The binder covers a mixed surface on its target, a deazaflavin-dependent nitroreductase family protein from Mycobacteriaceae. The surface runs from a largely hydrophobic N-terminal helix and the loop after it, across a β-strand, to a positively charged helix near the C-terminus. The binder is a 64-residue minibinder with two helices and an extended C-terminal tail.

Target sequence: MLLPEWLERAQIKYINPLMAPIARFLPSFATVTHYGRTSGTKYETTVNAFRKGNVVSIALIHGKTNWTKNVIAAGGADITLFGGRQIHVVNPRIVEQGQGDPALTRATRQVNKRAGVFVAEIAQ

Starting binder sequence: MVLEDLFRAMRLYRRASRAYRRAKRSGDPAAAEELEDLMDDLELKIALAVEYLFGYIPDAEPPQ

Predicted complex (target, then binder):
């Protein structure tokens, strides 16, 4: 855990909404559009996404993965990459901490030593 | 300082991105691959620096 739990909750509640519009213009930052499995409500979650060929990997540094469950249940998602380019990904899966996988980038192999990594393929 | 490191990483990322596009145009796949790896490393460095400096926590849990 990088921070005390109460501070992490406060940062998510108060800092993330202020930073999210700015962060999507920073390298690695991307936005995943996903839908609640029960409610169907549309959500947008900012993530750090890394690309290798037609594969996108997303660092799960904080271990909070509810959005990944939504994407896996739907079989894919739309992602807006750094710079505003929108893609659709399919065949979502999780590479658990320490597993390694040939699809990971050099950076996400480092992340995978301490965290899980979400992996999916760019459609079309 | 971490802020200075962030700005340096952003500058290097922009330079690497331009070099990458040149390598792609000139058909130099070894250079392009090397630059992709550099950009990938810098993307992670930038992500971590932004979290540290500003308290931004990407991949936060959504409500269900």
């Amino acid at each position: 855990m990088l921070l005390p739990e109460w501070l992490e909750r406060a940062q998510i509640k108060y800092i993330n909404p202020l930073m999210a519009p700015i962060a999507r213009f920073l390298p690695s930052f991307a936005t995943v559009t996903h839908y609640g499995r029960t409610s169907g409500t549309k959500y947008e979650t900012t993530v750090n996404a890394f690309r290798k060929g037609n594969v996108v990997s997303i660092a799960l540094i904080h271990g909070k993965t509810n959005w990944t469950k939504n994407v896996i249940a739907a079989g894919g998602a739309d992602i807006t990459l750094f710079g505003g380019r929108q893609i659709h990904v399919v065949n979502p899966r999780i590479v658990e901490q320490g597993q390694g996988d040939p699809a990971l980038t050099r950076a996400t192999r480092q992340v995978n030593k301490r965290a899980g990594v979400f992996v999916a393929e760019i459609a079309q | 300082m971490v802020l200075e490191d962030l700005f340096r990483a952003m500058r290097l990322y922009r330079r690497a991105s331009r070099a990458y596009r040149r390598a792609k145009r000139s058909g130099d796949p070894a250079a392009a691959e090397e630059l992709e790896d550099l950009m990938d490393d810098l993307e992670l460095k930038i992500a971590l620096a932004v979290e540290y400096l500003f308290g931004y926590i990407p991949d936060a849990e959504p409500p269900q």

At the start, the binder's second helix lies across target P27, F50 and R106, while its tail passes target F29, T46 and H62. All structures and binding effects here are computed, so they are plausible estimates and not measurements. Each variant is made from the running best and compared with it.

## Variant 1: D37T/E51L/D59L

D37T/E51L/D59L is predicted to bind far worse than the starting design, which remains the running best. In that design, binder D37 lies against target R106, binder E51 hydrogen-bonds to target H62, and D59 in the tail pairs its backbone with that of target T46. The variant cannot be placed reliably on the target, so its contacts are unknown. Removing three acids at once may cost polar interactions, but no single edit can be blamed.

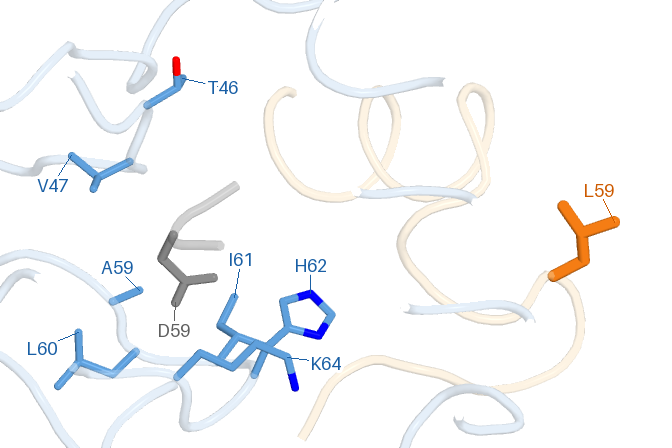
D59L near target T46, V47 and H62, with the variant laid onto the earlier pose, the old side chain in gray, the new one in orange and target residues in blue. Dashes in these pictures mark polar contacts in a single prediction; only those that persist from model to model count as bonds in the text.

## Variant 2: A47G

With A47G, the modelled interaction gets weaker, and the edit is dropped. The alanine, in the binder's second helix, rests against target N48, whereas the glycine variant has no dependable pose. Glycine removes the methyl group and makes helices more flexible, either of which could explain the loss.

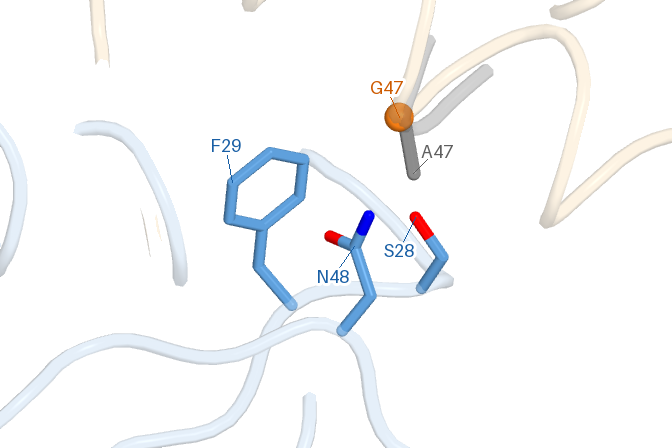
A47G beside target S28, F29 and N48.

## Variant 3: Y13H/Y20F/L44Y

Y13H/Y20F/L44Y outperforms the starting design in silico and becomes the running best. In the binder's first helix, H13 keeps the tyrosine's contacts with target P27 and F82, and position 20 has no lasting contact before or after. In the second helix, Y44 touches target F50 and A107 as leucine does, but reaches Q110 instead of V111.

Nearby, binder E36 and D37 engage target K52, and E36 also bonds to the backbone of target G53, while binder M10 loses target P27. Tyrosine's ring and hydroxyl may suit this partly polar patch, although its effect is not isolated.

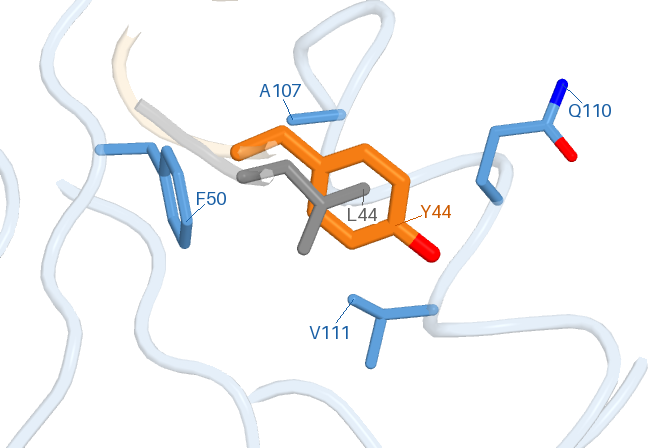
L44Y among target F50, A107, Q110 and V111.

## Variant 4: E43V/Y56M

E43V/Y56M is predicted to impair binding severely, and neither edit is kept. In the running best, E43 of the second helix lies against target P27, S28 and F50, and Y56 of the tail nestles among target N16, M19, A20, A23 and F29. No reliable pose emerges for the variant. Valine is shorter than glutamate and less suited to a helix, and methionine lacks tyrosine's flat ring, so either edit could contribute.

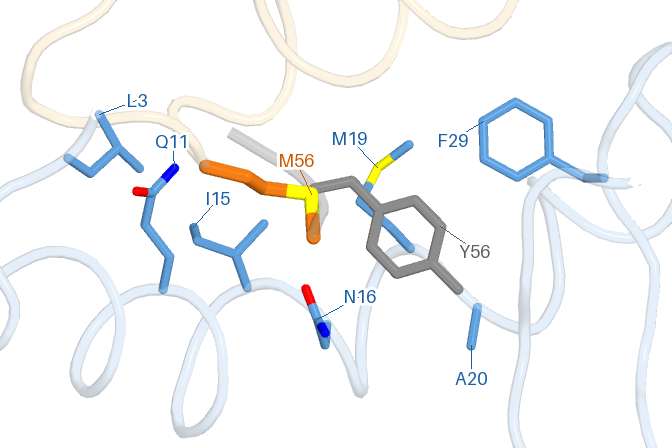
Y56M near target N16, M19, A20 and F29, with the variant laid onto the earlier pose.

## Variant 5: M10I/I46V

M10I/I46V ranks better in silico, and both edits are carried forward. The two positions, one on each binder helix, face the same target loop. Binder M10 rests on target L26, whereas I10 only grazes L26 and P27; binder V46 keeps isoleucine's contact with target P27. Compact hydrophobic side chains may fit comfortably here, but the contacts do not explain the gain.

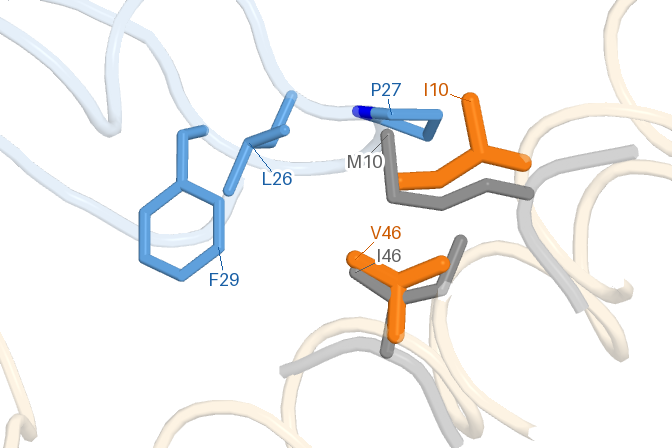
M10I/I46V facing target L26, P27 and F29.

## Variant 6: E36S/D40A

The modelled interaction gets much weaker with E36S/D40A, so the running best stands. Both acids sit in the binder's second helix. E36 touches target K52 and bonds to the backbone of target G53, while D40 hydrogen-bonds to target T105 and the backbone of R106 and A107. A carboxylate suits the exposed amides at the start of this target helix, and alanine cannot replace it. That is a plausible cause, but the edits come together and the variant's placement is uncertain.

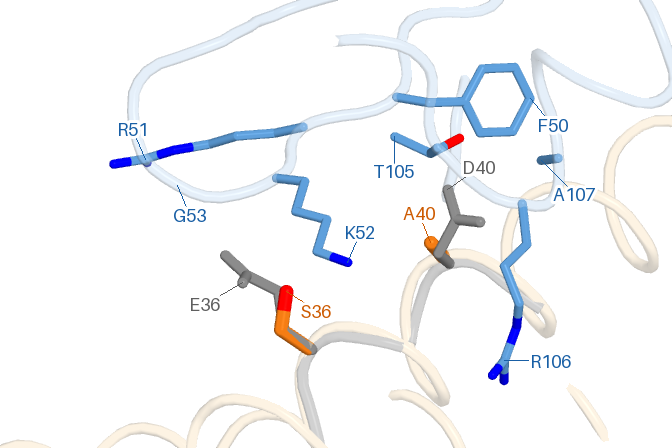
E36S/D40A near target K52, G53, T105, R106 and A107, with the variant laid onto the earlier pose.

## Variant 7: P58S

P58S underperforms in silico and is set aside. The tail proline sits among target F29, T46, V47 and N48, with a backbone hydrogen bond to target H62. Serine keeps only the V47 contact and a hydrogen bond to N48. Binder A47 gains contact with target N48, and binder Y56 with target T46, but these apparently do not make up for proline's nonpolar ring and its restraint on the backbone.

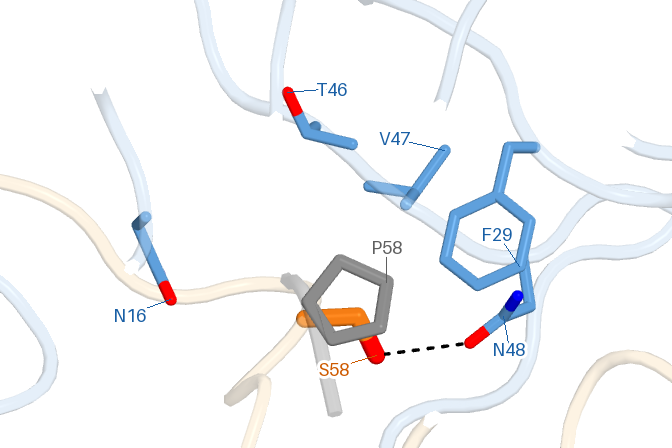
P58S beside target F29, T46, V47 and N48.

## Variant 8: P63D

P63D is predicted to improve binding and joins the running best. Neither residue makes a lasting target contact from this position near the binder's C-terminus. Elsewhere in the tail, backbone hydrogen bonds appear from binder I57 to target N16 and from binder D59 to target T65 and W67, while binder E61 leaves target N66. The benefit seems indirect, perhaps because removing this proline lets the tail settle differently.

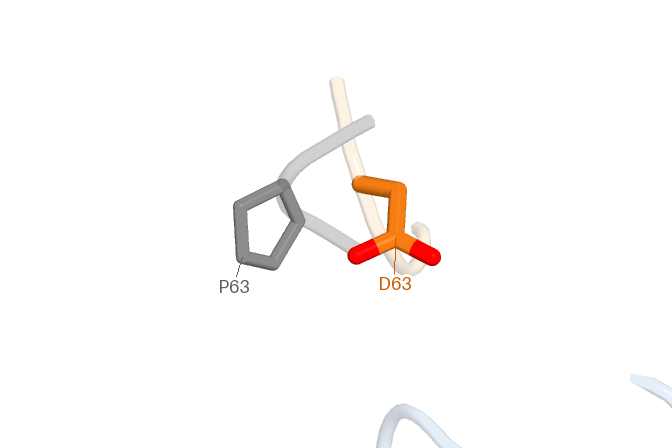
P63D, with no target residue close enough to be drawn.

## Variant 9: E33D/A47M/D59G

With E33D/A47M/D59G, the modelled interaction gets stronger, and all three edits are retained. In the binder's second helix, D33 preserves a salt bridge with target K52. A47 only brushes target S28, F29 and N48, whereas the longer M47 lies against target N48, F50 and I61, plausibly filling spare hydrophobic space.

In the tail, G59 keeps the backbone pairing with target T46 but gives up aspartate's other contacts, including target V47, L60 and H62. Binder E61 gains bonds to the backbone of target N66 and W67, while binder Y44 loses target F50 and binder Y56 loses target A20 and A23. Each edit's share of the gain is unresolved.

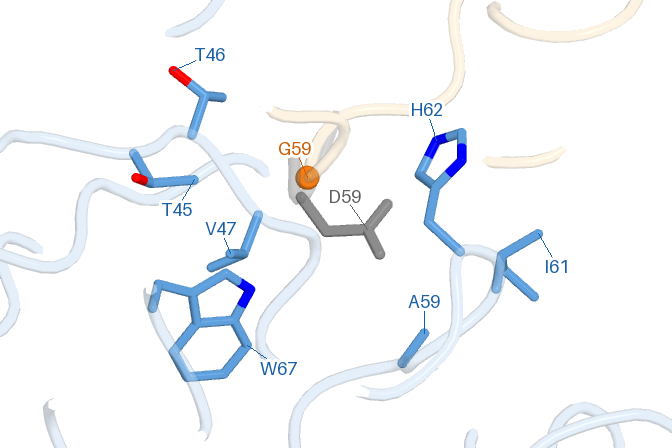
D59G near target T46, V47, H62 and W67.

## Variant 10: I57V

I57V ranks about level with the running best and is not adopted. Both residues touch target I61 and H62 from the binder's tail and keep a backbone hydrogen bond to H62, although valine loses the one to target Q11. Isoleucine's extra carbon appears to add little.

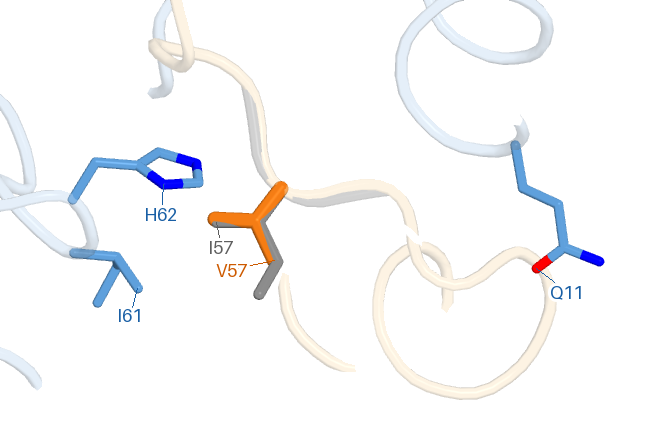
I57V beside target Q11, I61 and H62.

## Variant 11: Y44L/M47A

Y44L/M47A, which restores two starting residues in the second helix, is predicted to bind far worse and is discarded. Binder L44 keeps target A107 and trades Q110 for F50, while binder A47 keeps target N48 but loses F50 and I61. Binder I57 also loses its contact with target I61 and its backbone bond to target H62, though binder E51 and Y56 gain hydrogen bonds. The larger pair probably fills the interface better, but the result does not separate the two positions.

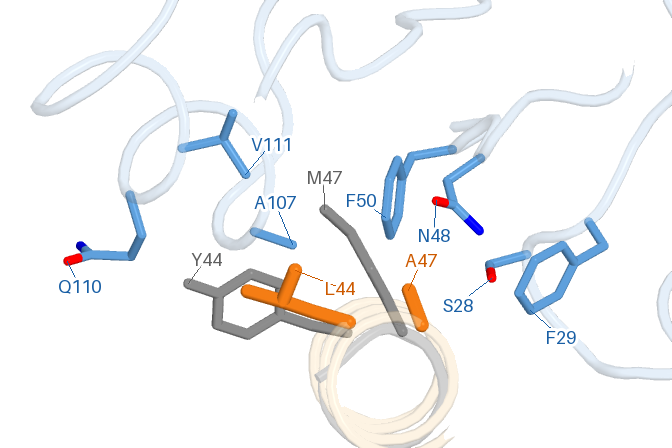
Y44L/M47A facing target N48, F50, A107 and Q110.

## Variant 12: E43R

E43R is predicted to impair binding, so glutamate stays in the second helix. Arginine keeps the contacts with target P27, S28 and F50 and adds a hydrogen bond to the backbone of target R51. However, binder D40 exchanges its bonds to the backbone of target R106 and A107 for contacts with target F50 and R51, and binder V50 loses target F29. The longer, positive side chain may disturb the acidic network beside this basic patch.

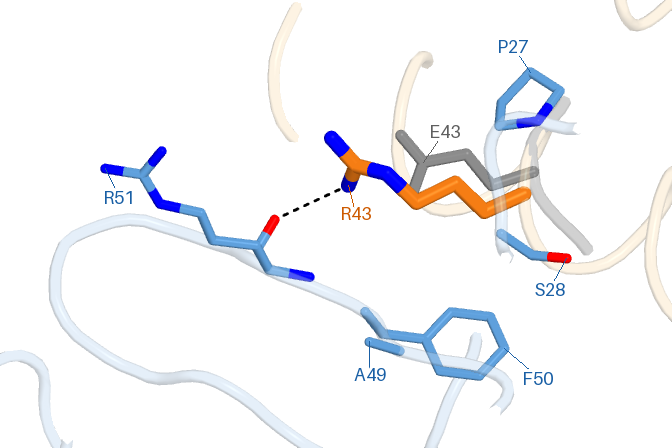
E43R near target P27, S28, F50 and R51.

## Variant 13: V46T/I57V

V46T/I57V leaves the modelled interaction essentially unchanged, and the running best stays as it is. In the binder's second helix, threonine at 46 touches target L26 instead of P27. Binder V57 again holds target I61 and H62 without the bond to Q11. Since I57V alone is about neutral, position 46 seems to tolerate a hydroxyl on a side chain of valine's shape.

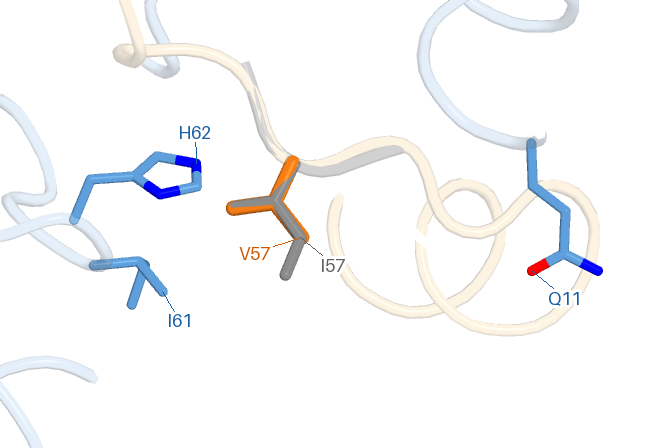
I57V with target Q11, I61 and H62.

## Variant 14: D37Q/G55L

D37Q/G55L outperforms the running best in silico and replaces it. In the second helix, Q37 stays against target R106 but gives up aspartate's salt bridges with target K52 and R106. At the start of the tail, G55 only skims target Q11, whereas leucine reaches the hydrophobic target I15. Binder A60 gains a backbone bond to target N16, and binder D40 loses some contact with target A107. The new nonpolar contact may outweigh the lost salt bridges, though neither edit is tested alone.

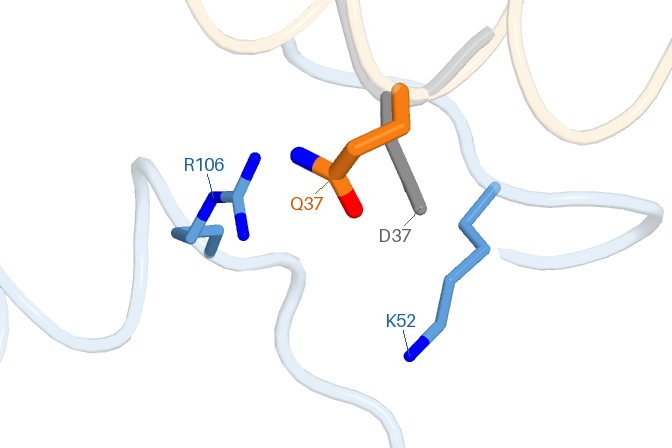
D37Q beside target K52 and R106.

## Variant 15: Y56M

Y56M on its own ranks far worse in silico and is not kept. The tail tyrosine contacts target I15, N16, M19 and F29, of which methionine retains only M19 and F29. Losses spread along the interface: binder I10 leaves target P27, binder E36 leaves target G53, and binder M47 leaves target I61. The broad, rigid ring probably helps seat the tail, and its removal could be enough to explain variant 4.

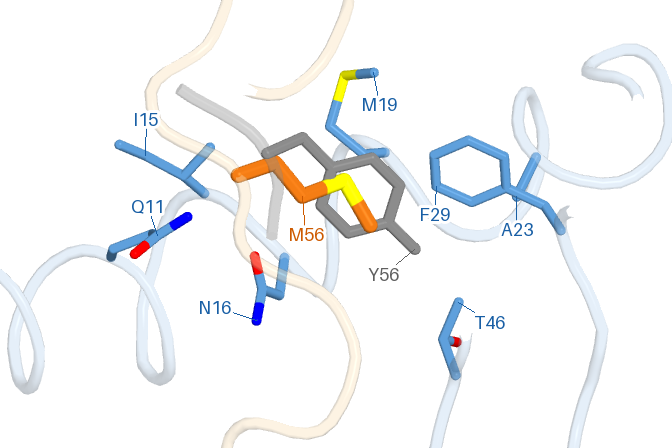
Y56M among target I15, N16, M19 and F29.

## Variant 16: V50M/P58F

V50M/P58F makes the modelled interaction much weaker, and both edits are dropped. In the second helix, M50 touches target L26 and F29 just as valine does. The pose shifts, however, and binder F58 lies against target L7 and I15, away from proline's site at target F29, T46, V47 and N48. Phenylalanine may be too bulky for that site, although a contribution from V50M cannot be excluded.

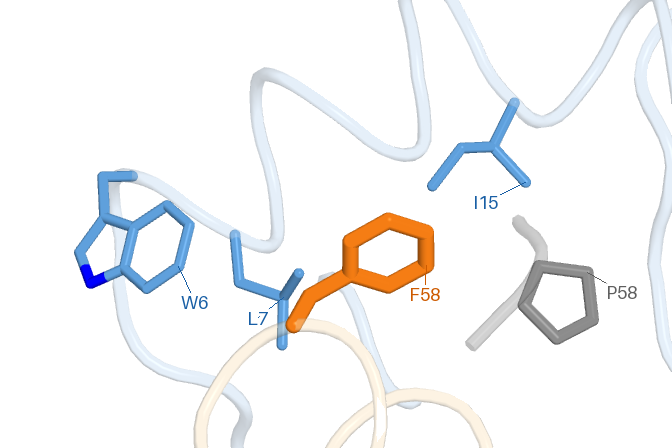
P58F near target W6, L7 and I15, with the old binder laid onto the new pose.

## Variant 17: P58D/A60E

P58D/A60E underperforms by a wide margin in silico and is not carried forward. The pose shifts, and binder D58 trades proline's contacts for target L7 alone. Binder A60 touches target I12 and H62 and bonds through its backbone to target N16, whereas E60 finds no stable partner. Burying charge at these tail positions is probably costly, and either edit could be responsible.

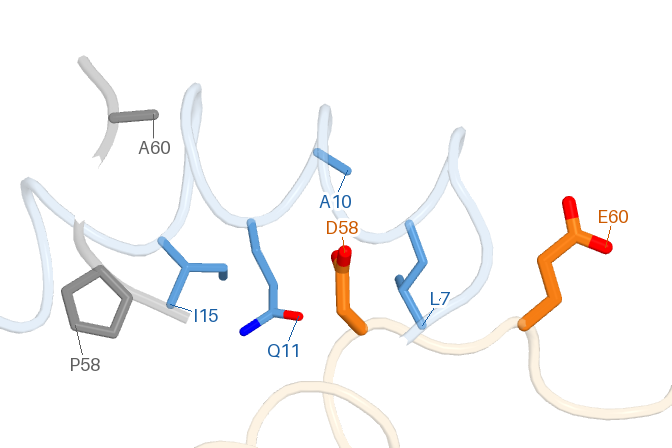
P58D/A60E near target L7, Q11 and I15, with the old binder laid onto the new pose.

## Variant 18: F54W/P58K/P62I

F54W/P58K/P62I is predicted to bind far worse, leaving the running best unchanged. Before the edits, F54 at the end of the binder's second helix touches target M19, binder P58 sits by target F29 and T46 to N48, and binder P62 meets target K13 and P17. In the shifted pose, none of the replacements keeps a lasting contact. The loss fits the other results at position 58, but the accompanying edits may add to it.

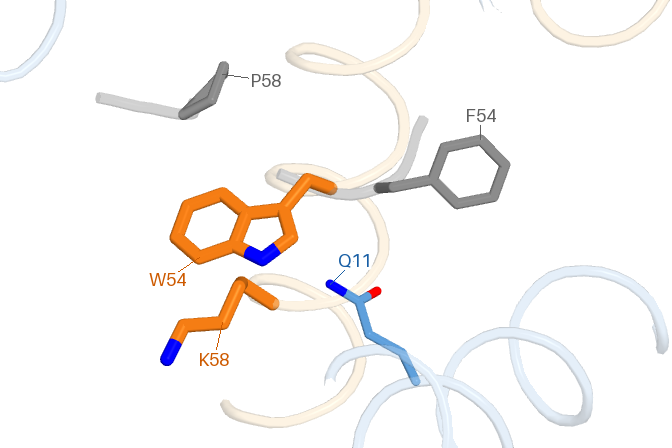
F54W/P58K with target Q11, the old binder laid onto the new pose.

## The resulting design

The overall best is variant 14, which carries M10I/Y13H/Y20F/E33D/D37Q/L44Y/I46V/A47M/G55L/D59G/P63D. It ranks far better in silico than the starting design, and its interface is predicted with confidence.

Final binder sequence: MVLEDLFRAIRLHRRASRAFRRAKRSGDPAAADELEQLMDDLEYKVMLAVEYLFLYIPGAEPDQ

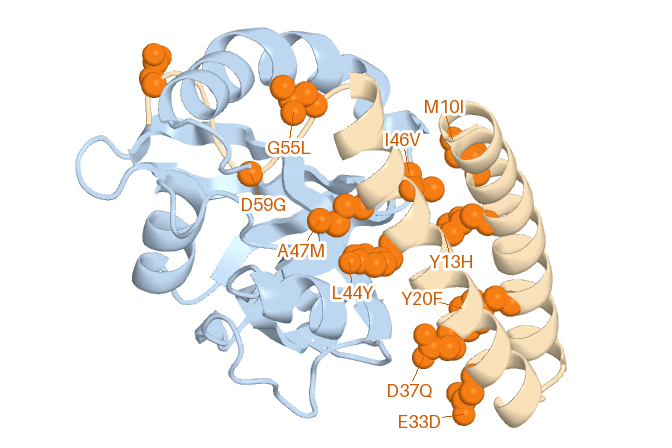
The whole final complex, with the target in pale blue, the binder in pale orange and side chains that differ from the start as orange spheres.

## What the target wants from a binder

In the binder's tail, the predictions favor an aromatic Y56 against target I15, N16, M19 and F29, and a compact, rigid P58 between target F29 and the strand at T46 to N48. Single edits support both. Around them, the best design sets a hydrophobic L55 against target I15 and forms backbone hydrogen bonds from I57 and the small G59 and A60.

Along the binder's second helix, the predictions favor large side chains at 44 and 47, supported as a pair: tyrosine toward target A107 and Q110, and methionine toward target N48, F50, I61 and V111. They also favor keeping the binder's acids E36 and D40, again tested together, at target K52 and G53 and at target T105 to A107, respectively. Binder position 57 tolerates isoleucine or valine, position 46 appears to accept several β-branched residues, and position 63 does better with aspartate than proline despite making no lasting contact.

The computed results argue against glycine at binder position 47, arginine at 43, methionine at 56 and stripping several interface acids at once. They also argue against replacing binder P58, since every variant that does so is predicted to bind worse.